A minibinder against kinesin light chain

The starting design was a 93-residue minibinder that laid a helix and several strands against a largely helical surface of kinesin light chain from leotiomyceta.

Target sequence, possibly a single domain: METRKRVLGEEHPSTLTSMNNLAFTWKGQGRDADALRLMNQCLELLMKVLGMSHPNTVSALTTLLQWSGVDLESLSSMVGDASTTRNE

Starting binder: SDDDEEFRERARELLKAAVKILKKGEAKGEVEVNGIKYNVEIAIRADKTIIIVTLTFTEVEDPANTIVIELRFLFPDDNGSLVEVEIPIRLKQ

Structure prediction before any mutation:
């Protein structure tokens, strides 16, 4: 185990991997609120460091949505919400 | 009427297929609906408590045909809890 992440700062990709791994560990321990908070922080940093379309950023978002109770498989049934149509 | 329903069904199938790309943690991929192939690009942006996911479907054989599905997730809690999902659909010509 190297300590390079202290030298390179908290936004280095290996530091973000450590945050992601810790969030999953907390989730597995039943610390749901802590895991959500850390994953949300991880997503914010991923967007800044790796960009909005980076696979790791997308993966963190997907994880956050699933932990928040979003059923990704059922999103398609929400297409055609009447709120997208206005008659004036 | 029939055109609106056909468009909604196509959008539902495109989104359903793109969810598989999202679950893999990928930002790009290819999907096929009713024999038509699309390139898919996924982009994420945030504005305070709103996370916006844009899925852009570009028809492989006719790139002028582009469909954009935008997912909006409202997270008013600091814990990332979801309270609202909107799925506006835009057809880019």
């Amino acid at each position: 185990m190297e300590t390079r992440k202290r030298v390179l700062g908290e936004e280095h990709p290996s530091t973000l991997t450590s945050m992601n791994n810790l969030a999953f560990t907390w989730k597995g321990q039943g610390r749901d609120a802590d895991a959500l908070r850390l994953m949300n922080q991880c997503l914010e940093l991923l967007m800044k460091v790796l960009g909005m379309s980076h696979p790791n950023t997308v993966s963190a978002l997907t994880t956050l949505l699933q932990w928040s109770g979003v059923d990704l498989e059922s999103l398609s049934s929400m297409v055609g919400d009447a709120s997208t149509t206005r008659n004036e | 009427s029939d055109d609106d329903e056909e468009f909604r069904e196509r959008a539902r199938e495109l989104l359903k297929a793109a969810v598989k790309i999202l679950k893999k943690g990928e930002a790009k991929g290819e999907v096929e609906v009713n024999g038509i192939k699309y390139n898919v690009e996924i982009a994420i942006r945030a504005d305070k408590t709103i996370i916006i996911v844009t899925l852009t479907f570009t028809e492989v054989e006719d790139p002028a045909n582009t469909i954009v599905i935008e997912l909006r997730f409202l997270f008013p809690d600091d814990n990332g809890s979801l309270v609202e999902v909107e799925i506006p659909i835009r057809l880019k010509q």

The binder's first helix lay along target residues Leu72 to Gly80, while its second strand made a backbone hydrogen bond with target Met52. Later strands covered target Leu65, Met78 and Val79. Nothing was measured in a laboratory: every structure and outcome here was computed. Residues belong to the binder unless marked as the target's, and each variant was made from and compared with the incumbent, the best design so far.

1. A11S/V53D changed helix residue Ala11, which grazed target Val79, and strand residue Val53, which grazed target Leu61. Predicted affinity stayed level, and the starting design remained the incumbent. Ser11 kept its glancing contact, while Asp53 rested against target Leu61. Neither original side chain was closely engaged, which may explain why polar replacements were tolerated.

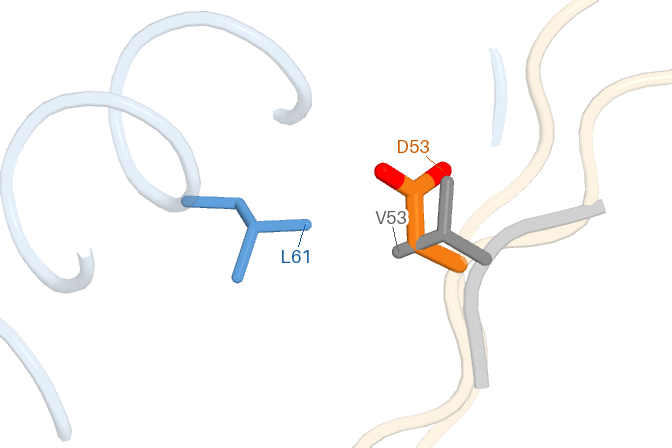
V53D beside target Leu61, with the old side chain gray, the new one orange and target residues blue. Only one of the repeated predictions is pictured each time, with dashes for its possible hydrogen bonds; some don't hold up in repeat predictions, and the text doesn't count them.

2. In L15M/E26A, helix residue Leu15 had lain against target Leu75 and Ser76, and loop residue Glu26 had brushed target Val58. When we introduced the pair, we saw tighter predicted binding, and this became the incumbent. Met15 kept both contacts and added target Val79, while Ala26 stayed peripheral. Methionine's longer, flexible chain plausibly suited this hydrophobic patch, although neither mutation was tested alone.

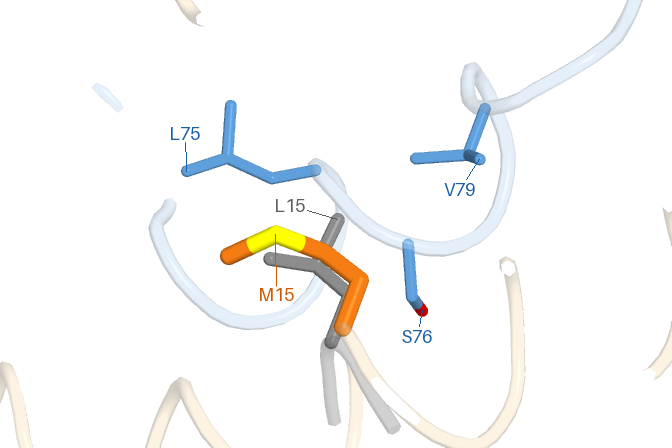
L15M with target Leu75, Ser76 and Val79.

3. R12K/I42K replaced Arg12, which reached from the helix to hydrogen-bond with the backbone of target Val79, and strand residue Ile42, whose backbone bonded to target Ser53. With both in place, predicted binding was far weaker than the incumbent's. No reliable pose emerged. Losing arginine's reach or charging a hydrophobic strand position could each have been responsible.

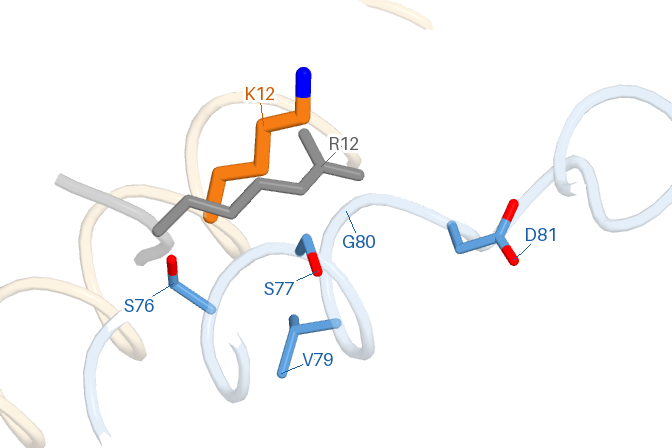
R12K with target Ser76, Val79 and Gly80.

4. Let's talk about L22I/G80L. The backbone of helix residue Leu22 had bonded to target Thr62, and loop residue Gly80 had just reached target Leu36. The pair helped predicted binding greatly and was carried forward. Ile22 kept the bond, Leu80 met target Ser68, and the pose shifted, bringing Ala46 against target Leu43 and Glu44. The new packing may have outweighed Arg12's release of target Val79 and Asp47's approach to the like-charged target Glu44.

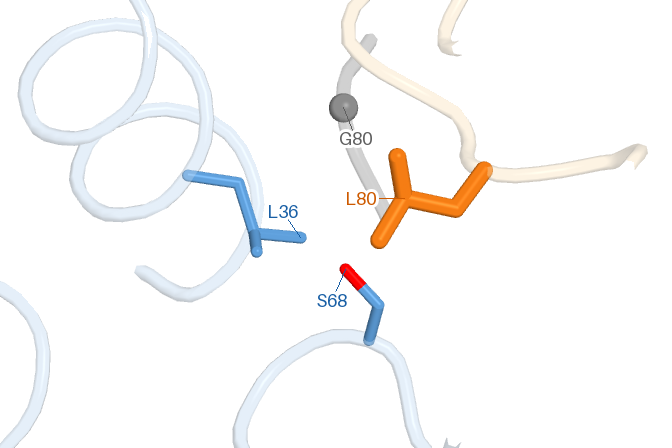
G80L with target Leu36 and Ser68, the old binder laid onto the new pose.

5. E41D/V53I altered two strand residues: Glu41, hydrogen-bonded to target Ser53, and Val53, now resting on target Leu61. The computed change in binding was a large decrease, and the incumbent stayed. The variant could not be placed with confidence. Aspartate may have been too short for the hydrogen bond, or isoleucine too bulky for its space.

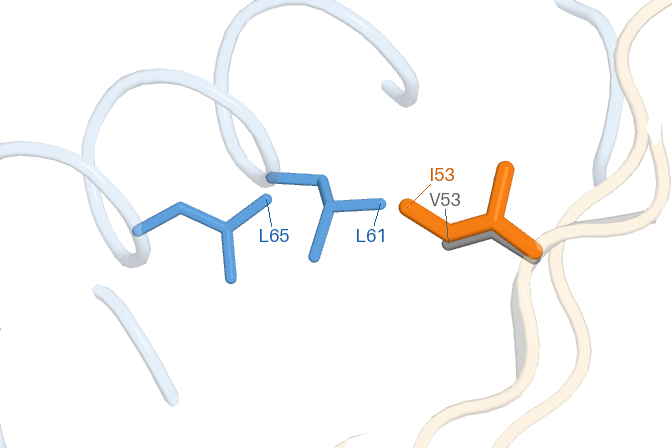
V53I with target Leu61 and Leu65.

6. In K23I/I44M, helix residue Lys23 had touched target Leu72 and formed a salt bridge with target Glu73. Strand residue Ile44 had paired its backbone with target Met52 and nestled among target Leu43, Thr57, Val58 and Leu61. Predicted affinity fell sharply, and the variant was dropped. With no dependable pose, the removed charge and the reshaped hydrophobic side chain both remained suspects.

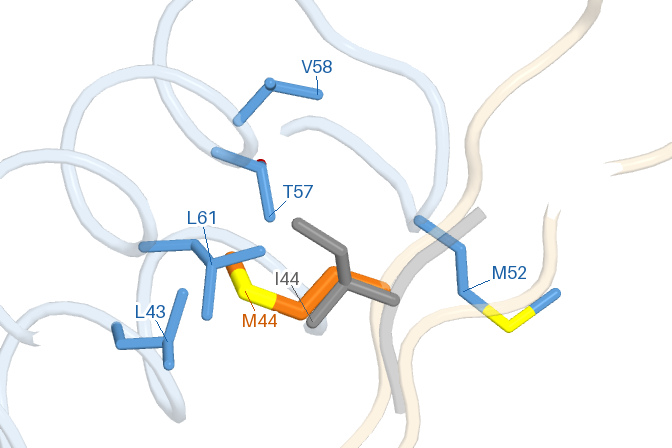
I44M laid onto the earlier pose, with target Leu43, Met52, Thr57, Val58 and Leu61.

7. F7L changed Phe7, a helix residue with no lasting target contact. On introducing it, we saw steady predicted binding, and the incumbent stood. Leu7 likewise stayed off the interface, probably explaining the tolerance. Ile87 and Ile89 picked up target Met78 and Val79, respectively, without evident benefit.

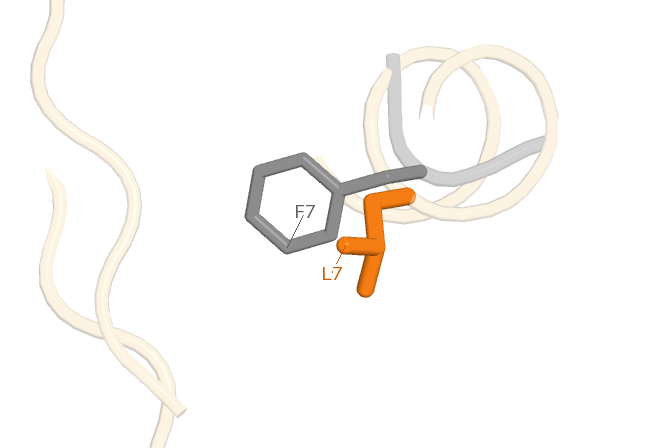
F7L, with no target residue close enough to draw.

8. R45N/I87F changed strand residues Arg45, which lay on target Met52, and Ile87, which touched target Val79 and Ala82. With these in place, modelled binding was about the same, and neither was kept. Asn45 still met target Met52, and Phe87 retained target Val79, suggesting that this packing did not require the original shapes.

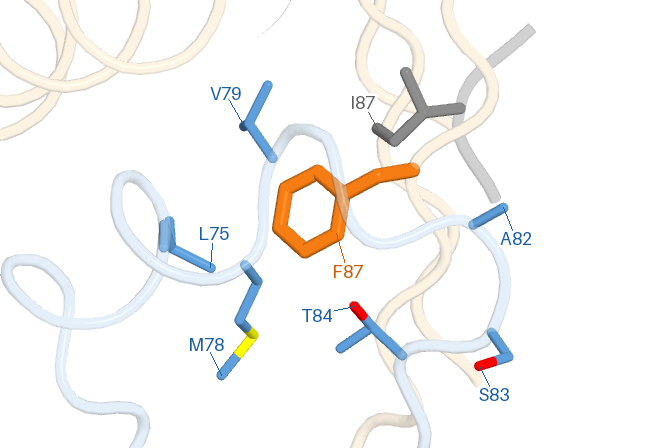
I87F with target Leu75, Met78, Val79 and Ala82.

9. Consider A43I/K48R. Strand residue Ala43 had skimmed target Met52 and Ser53, while the backbone of loop residue Lys48 had bonded to target Asn40 and Glu44. The pair left predicted binding essentially unchanged and was not adopted. Ile43 settled against target Met52, and Arg12 regained target Val79. Arg48 preserved both bonds, presumably because they did not depend on the side chain.

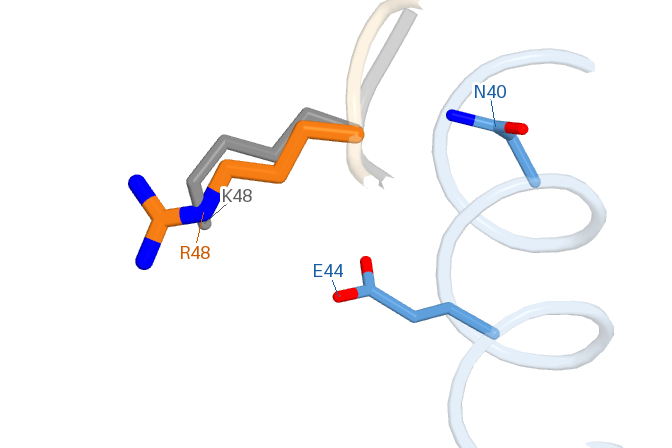
K48R with target Asn40 and Glu44.

10. T49Q replaced Thr49, a loop residue without a consistent target contact. The predicted effect on binding was a large decrease, so threonine stayed. Gln49 made no stable contact either, but Ala46 lost target Leu43 and Glu44, while Ile44 gained target Met47. The effect was probably indirect, with threonine helping to shape the loop that positioned the neighboring strand.

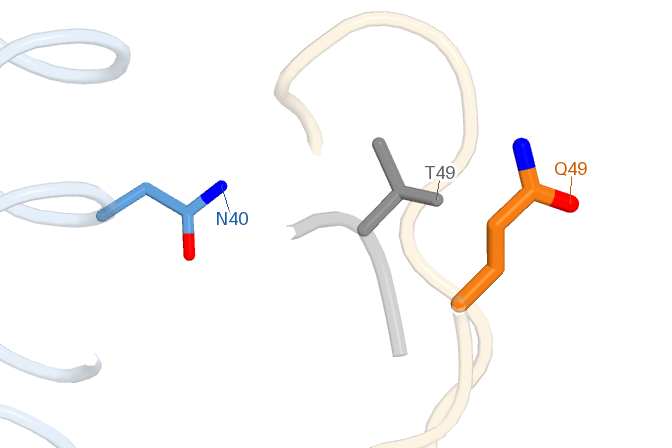
T49Q with target Asn40.

11. P88Q changed Pro88, in the fifth strand, which had no regular target partner. Predicted affinity rose, and this variant became the incumbent. Gln88 only brushed target Ser83, but Val83, Ile87 and Ile89 gained packing on target Val70, Met78 and Val79, respectively, while Leu80 left target Ser68. Proline restricts the backbone and lacks an amide hydrogen, so replacing it may have let the strand settle.

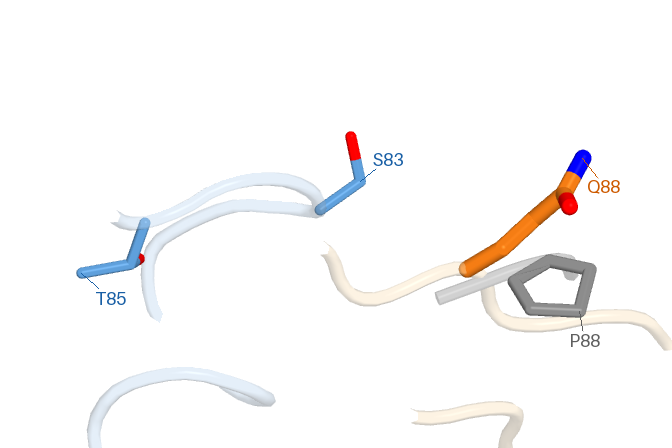
P88Q with target Ser83 and Thr85.

12. M15L/I44V shortened Met15, which spanned target Leu75, Ser76 and Val79, and Ile44, which sat on target Thr57, Val58 and Leu61. When we introduced both, predicted binding held steady, and the incumbent remained. Leu15 lost target Val79, and Val44 lost target Val58 but kept its backbone bond. New contacts, including Ile22 against target Val58, may have compensated.

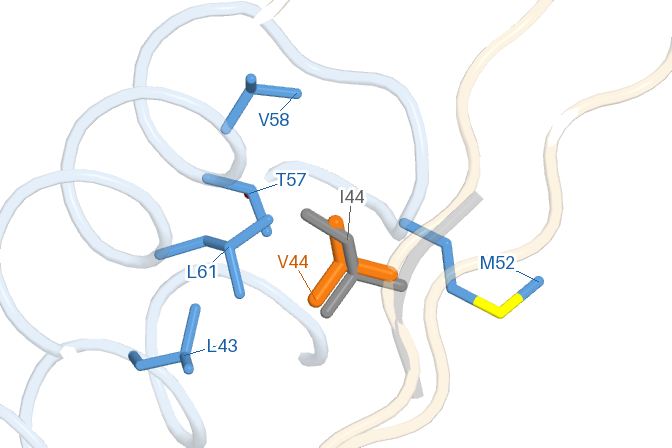
I44V with target Leu43, Met52, Thr57, Val58 and Leu61.

13. F75Y added a hydroxyl to loop residue Phe75, which leaned on target Ser68. With it in place, predicted binding was weaker, and phenylalanine stayed. Tyr75 kept the packing and even hydrogen-bonded to that serine, while Leu82 replaced Val83 against target Val70. The new bond may not have repaid the cost of stripping water from the hydroxyl and rearranging nearby residues.

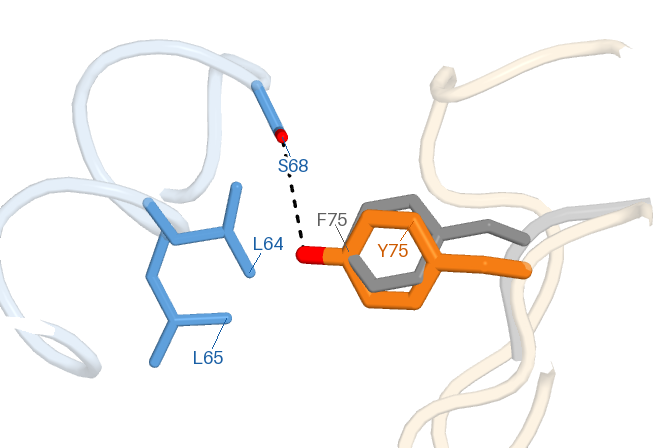
F75Y with target Leu64, Leu65 and Ser68.

14. Let's turn to R8K/A27P. Helix residue Arg8 had grazed target Gly80, and loop residue Ala27 had rested on target Ser53. The pair hurt predicted binding badly and was discarded. Lys8 made only glancing contacts, and Pro27 added target His54 and Pro55, but Glu41 and Lys48 lost their bonds to target Ser53 and Asn40, respectively. A stiffer loop may have displaced those neighbors at the interface, though proline was not tested alone.

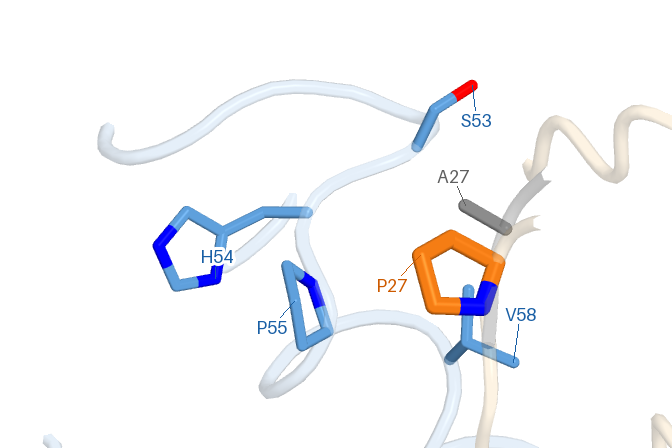
A27P with target Ser53, His54, Pro55 and Val58.

15. M15L/A43V changed Met15, on target Leu75, Ser76 and Val79, and Ala43, lightly touching target Met52 and Ser53. The computed change in binding was a decrease, leaving the incumbent in place. Val43 met target Met52, but Glu41 lost its hydrogen bond, and positions 15, 69 and 87 lost target Val79. Those losses apparently outweighed the packing gained elsewhere.

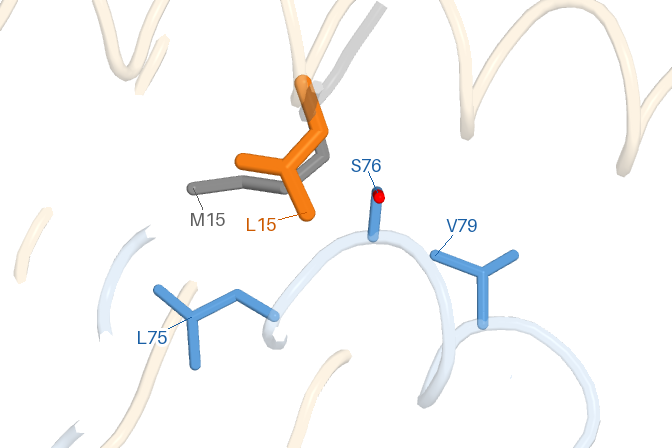
M15L with target Leu75, Ser76 and Val79.

16. I51L/V83D altered strand residues Ile51, against target Leu43, and Val83, against target Val70. Predicted affinity fell relative to the incumbent, which stayed. Leu51 kept its partner, but Asp83 had none, and Ala46 lost target Leu43 and Glu44. A carboxylate is a poor match for valine, although the reshaping at position 51 could also have contributed.

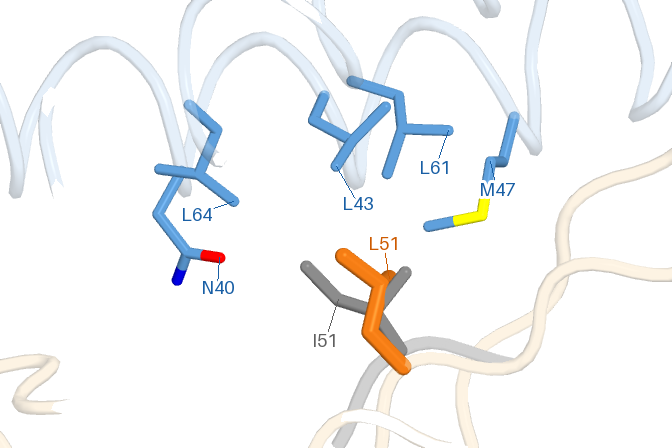
I51L with target Asn40, Leu43, Met47, Leu61 and Leu64.

17. In A46L/E86S, strand residue Ala46 had fitted against target Leu43 and Glu44, while Glu86, on the fifth strand, had no persistent contact. Introducing the pair gave looser predicted binding, and it was set aside. Leu46 traded target Leu43 for target Met47, Lys48 lost its bond to target Asn40, and Ser86 stayed unengaged. The larger leucine may have pushed a close-fitting strand outward.

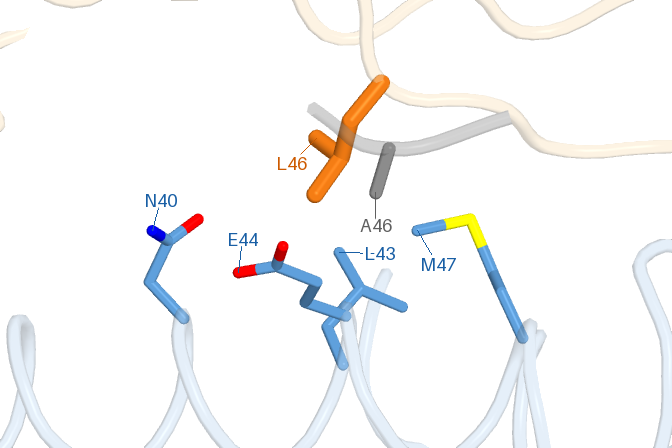
A46L with target Asn40, Leu43, Glu44 and Met47.

18. M15L/L80E replaced Met15, on target Leu75, Ser76 and Val79, and Leu80, which by now lay against target Leu36, Arg37 and Asn40. With both in place, predicted binding was weaker than the incumbent's. Glu80 found no stable partner, and positions 15, 69 and 87 again lost target Val79. Giving up packing in two separate regions probably explained the decline.

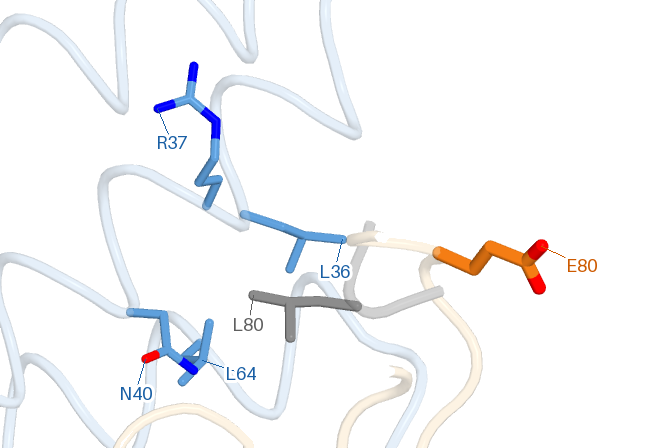
L80E with target Leu36, Arg37, Asn40 and Leu64.

The best design overall was variant 11, carrying L15M/L22I/E26A/G80L/P88Q. Its predicted binding was far better than the starting design's, and its interface was modelled with confidence.

Final binder: SDDDEEFRERARELMKAAVKIIKKGAAKGEVEVNGIKYNVEIAIRADKTIIIVTLTFTEVEDPANTIVIELRFLFPDDNLSLVEVEIQIRLKQ

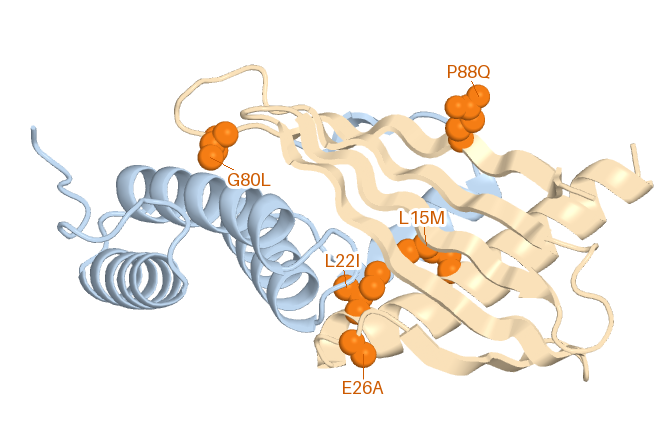
The final complex, with the target pale blue, the binder pale orange and side chains that differ from the start as orange spheres.

So what did this target want? The predictions favored broad hydrophobic coverage: Met15, Ile69, Ile87 and Ile89 around target Val79, Ile44 and Val53 on target Leu61, and Val83 on target Val70. They also favored leucine at position 80, a small residue at 46 and phenylalanine over tyrosine at 75. Polar links framed this packing, including Lys23's salt bridge, Glu41's hydrogen bond and backbone bonds from positions 22, 42, 44 and 48. Most of these preferences came from paired mutations or modelled contacts, so they remained tentative.

Single mutations gave the firmest advice: the predictions favored avoiding glutamine at 49, tyrosine at 75 and proline at 88, though two of those positions hardly met the target. Less certainly, they favored avoiding acidic residues at 80 and 83, lysine at 42, bulk at 46, proline at 27, and changes that sacrificed the polar links at 23 and 41.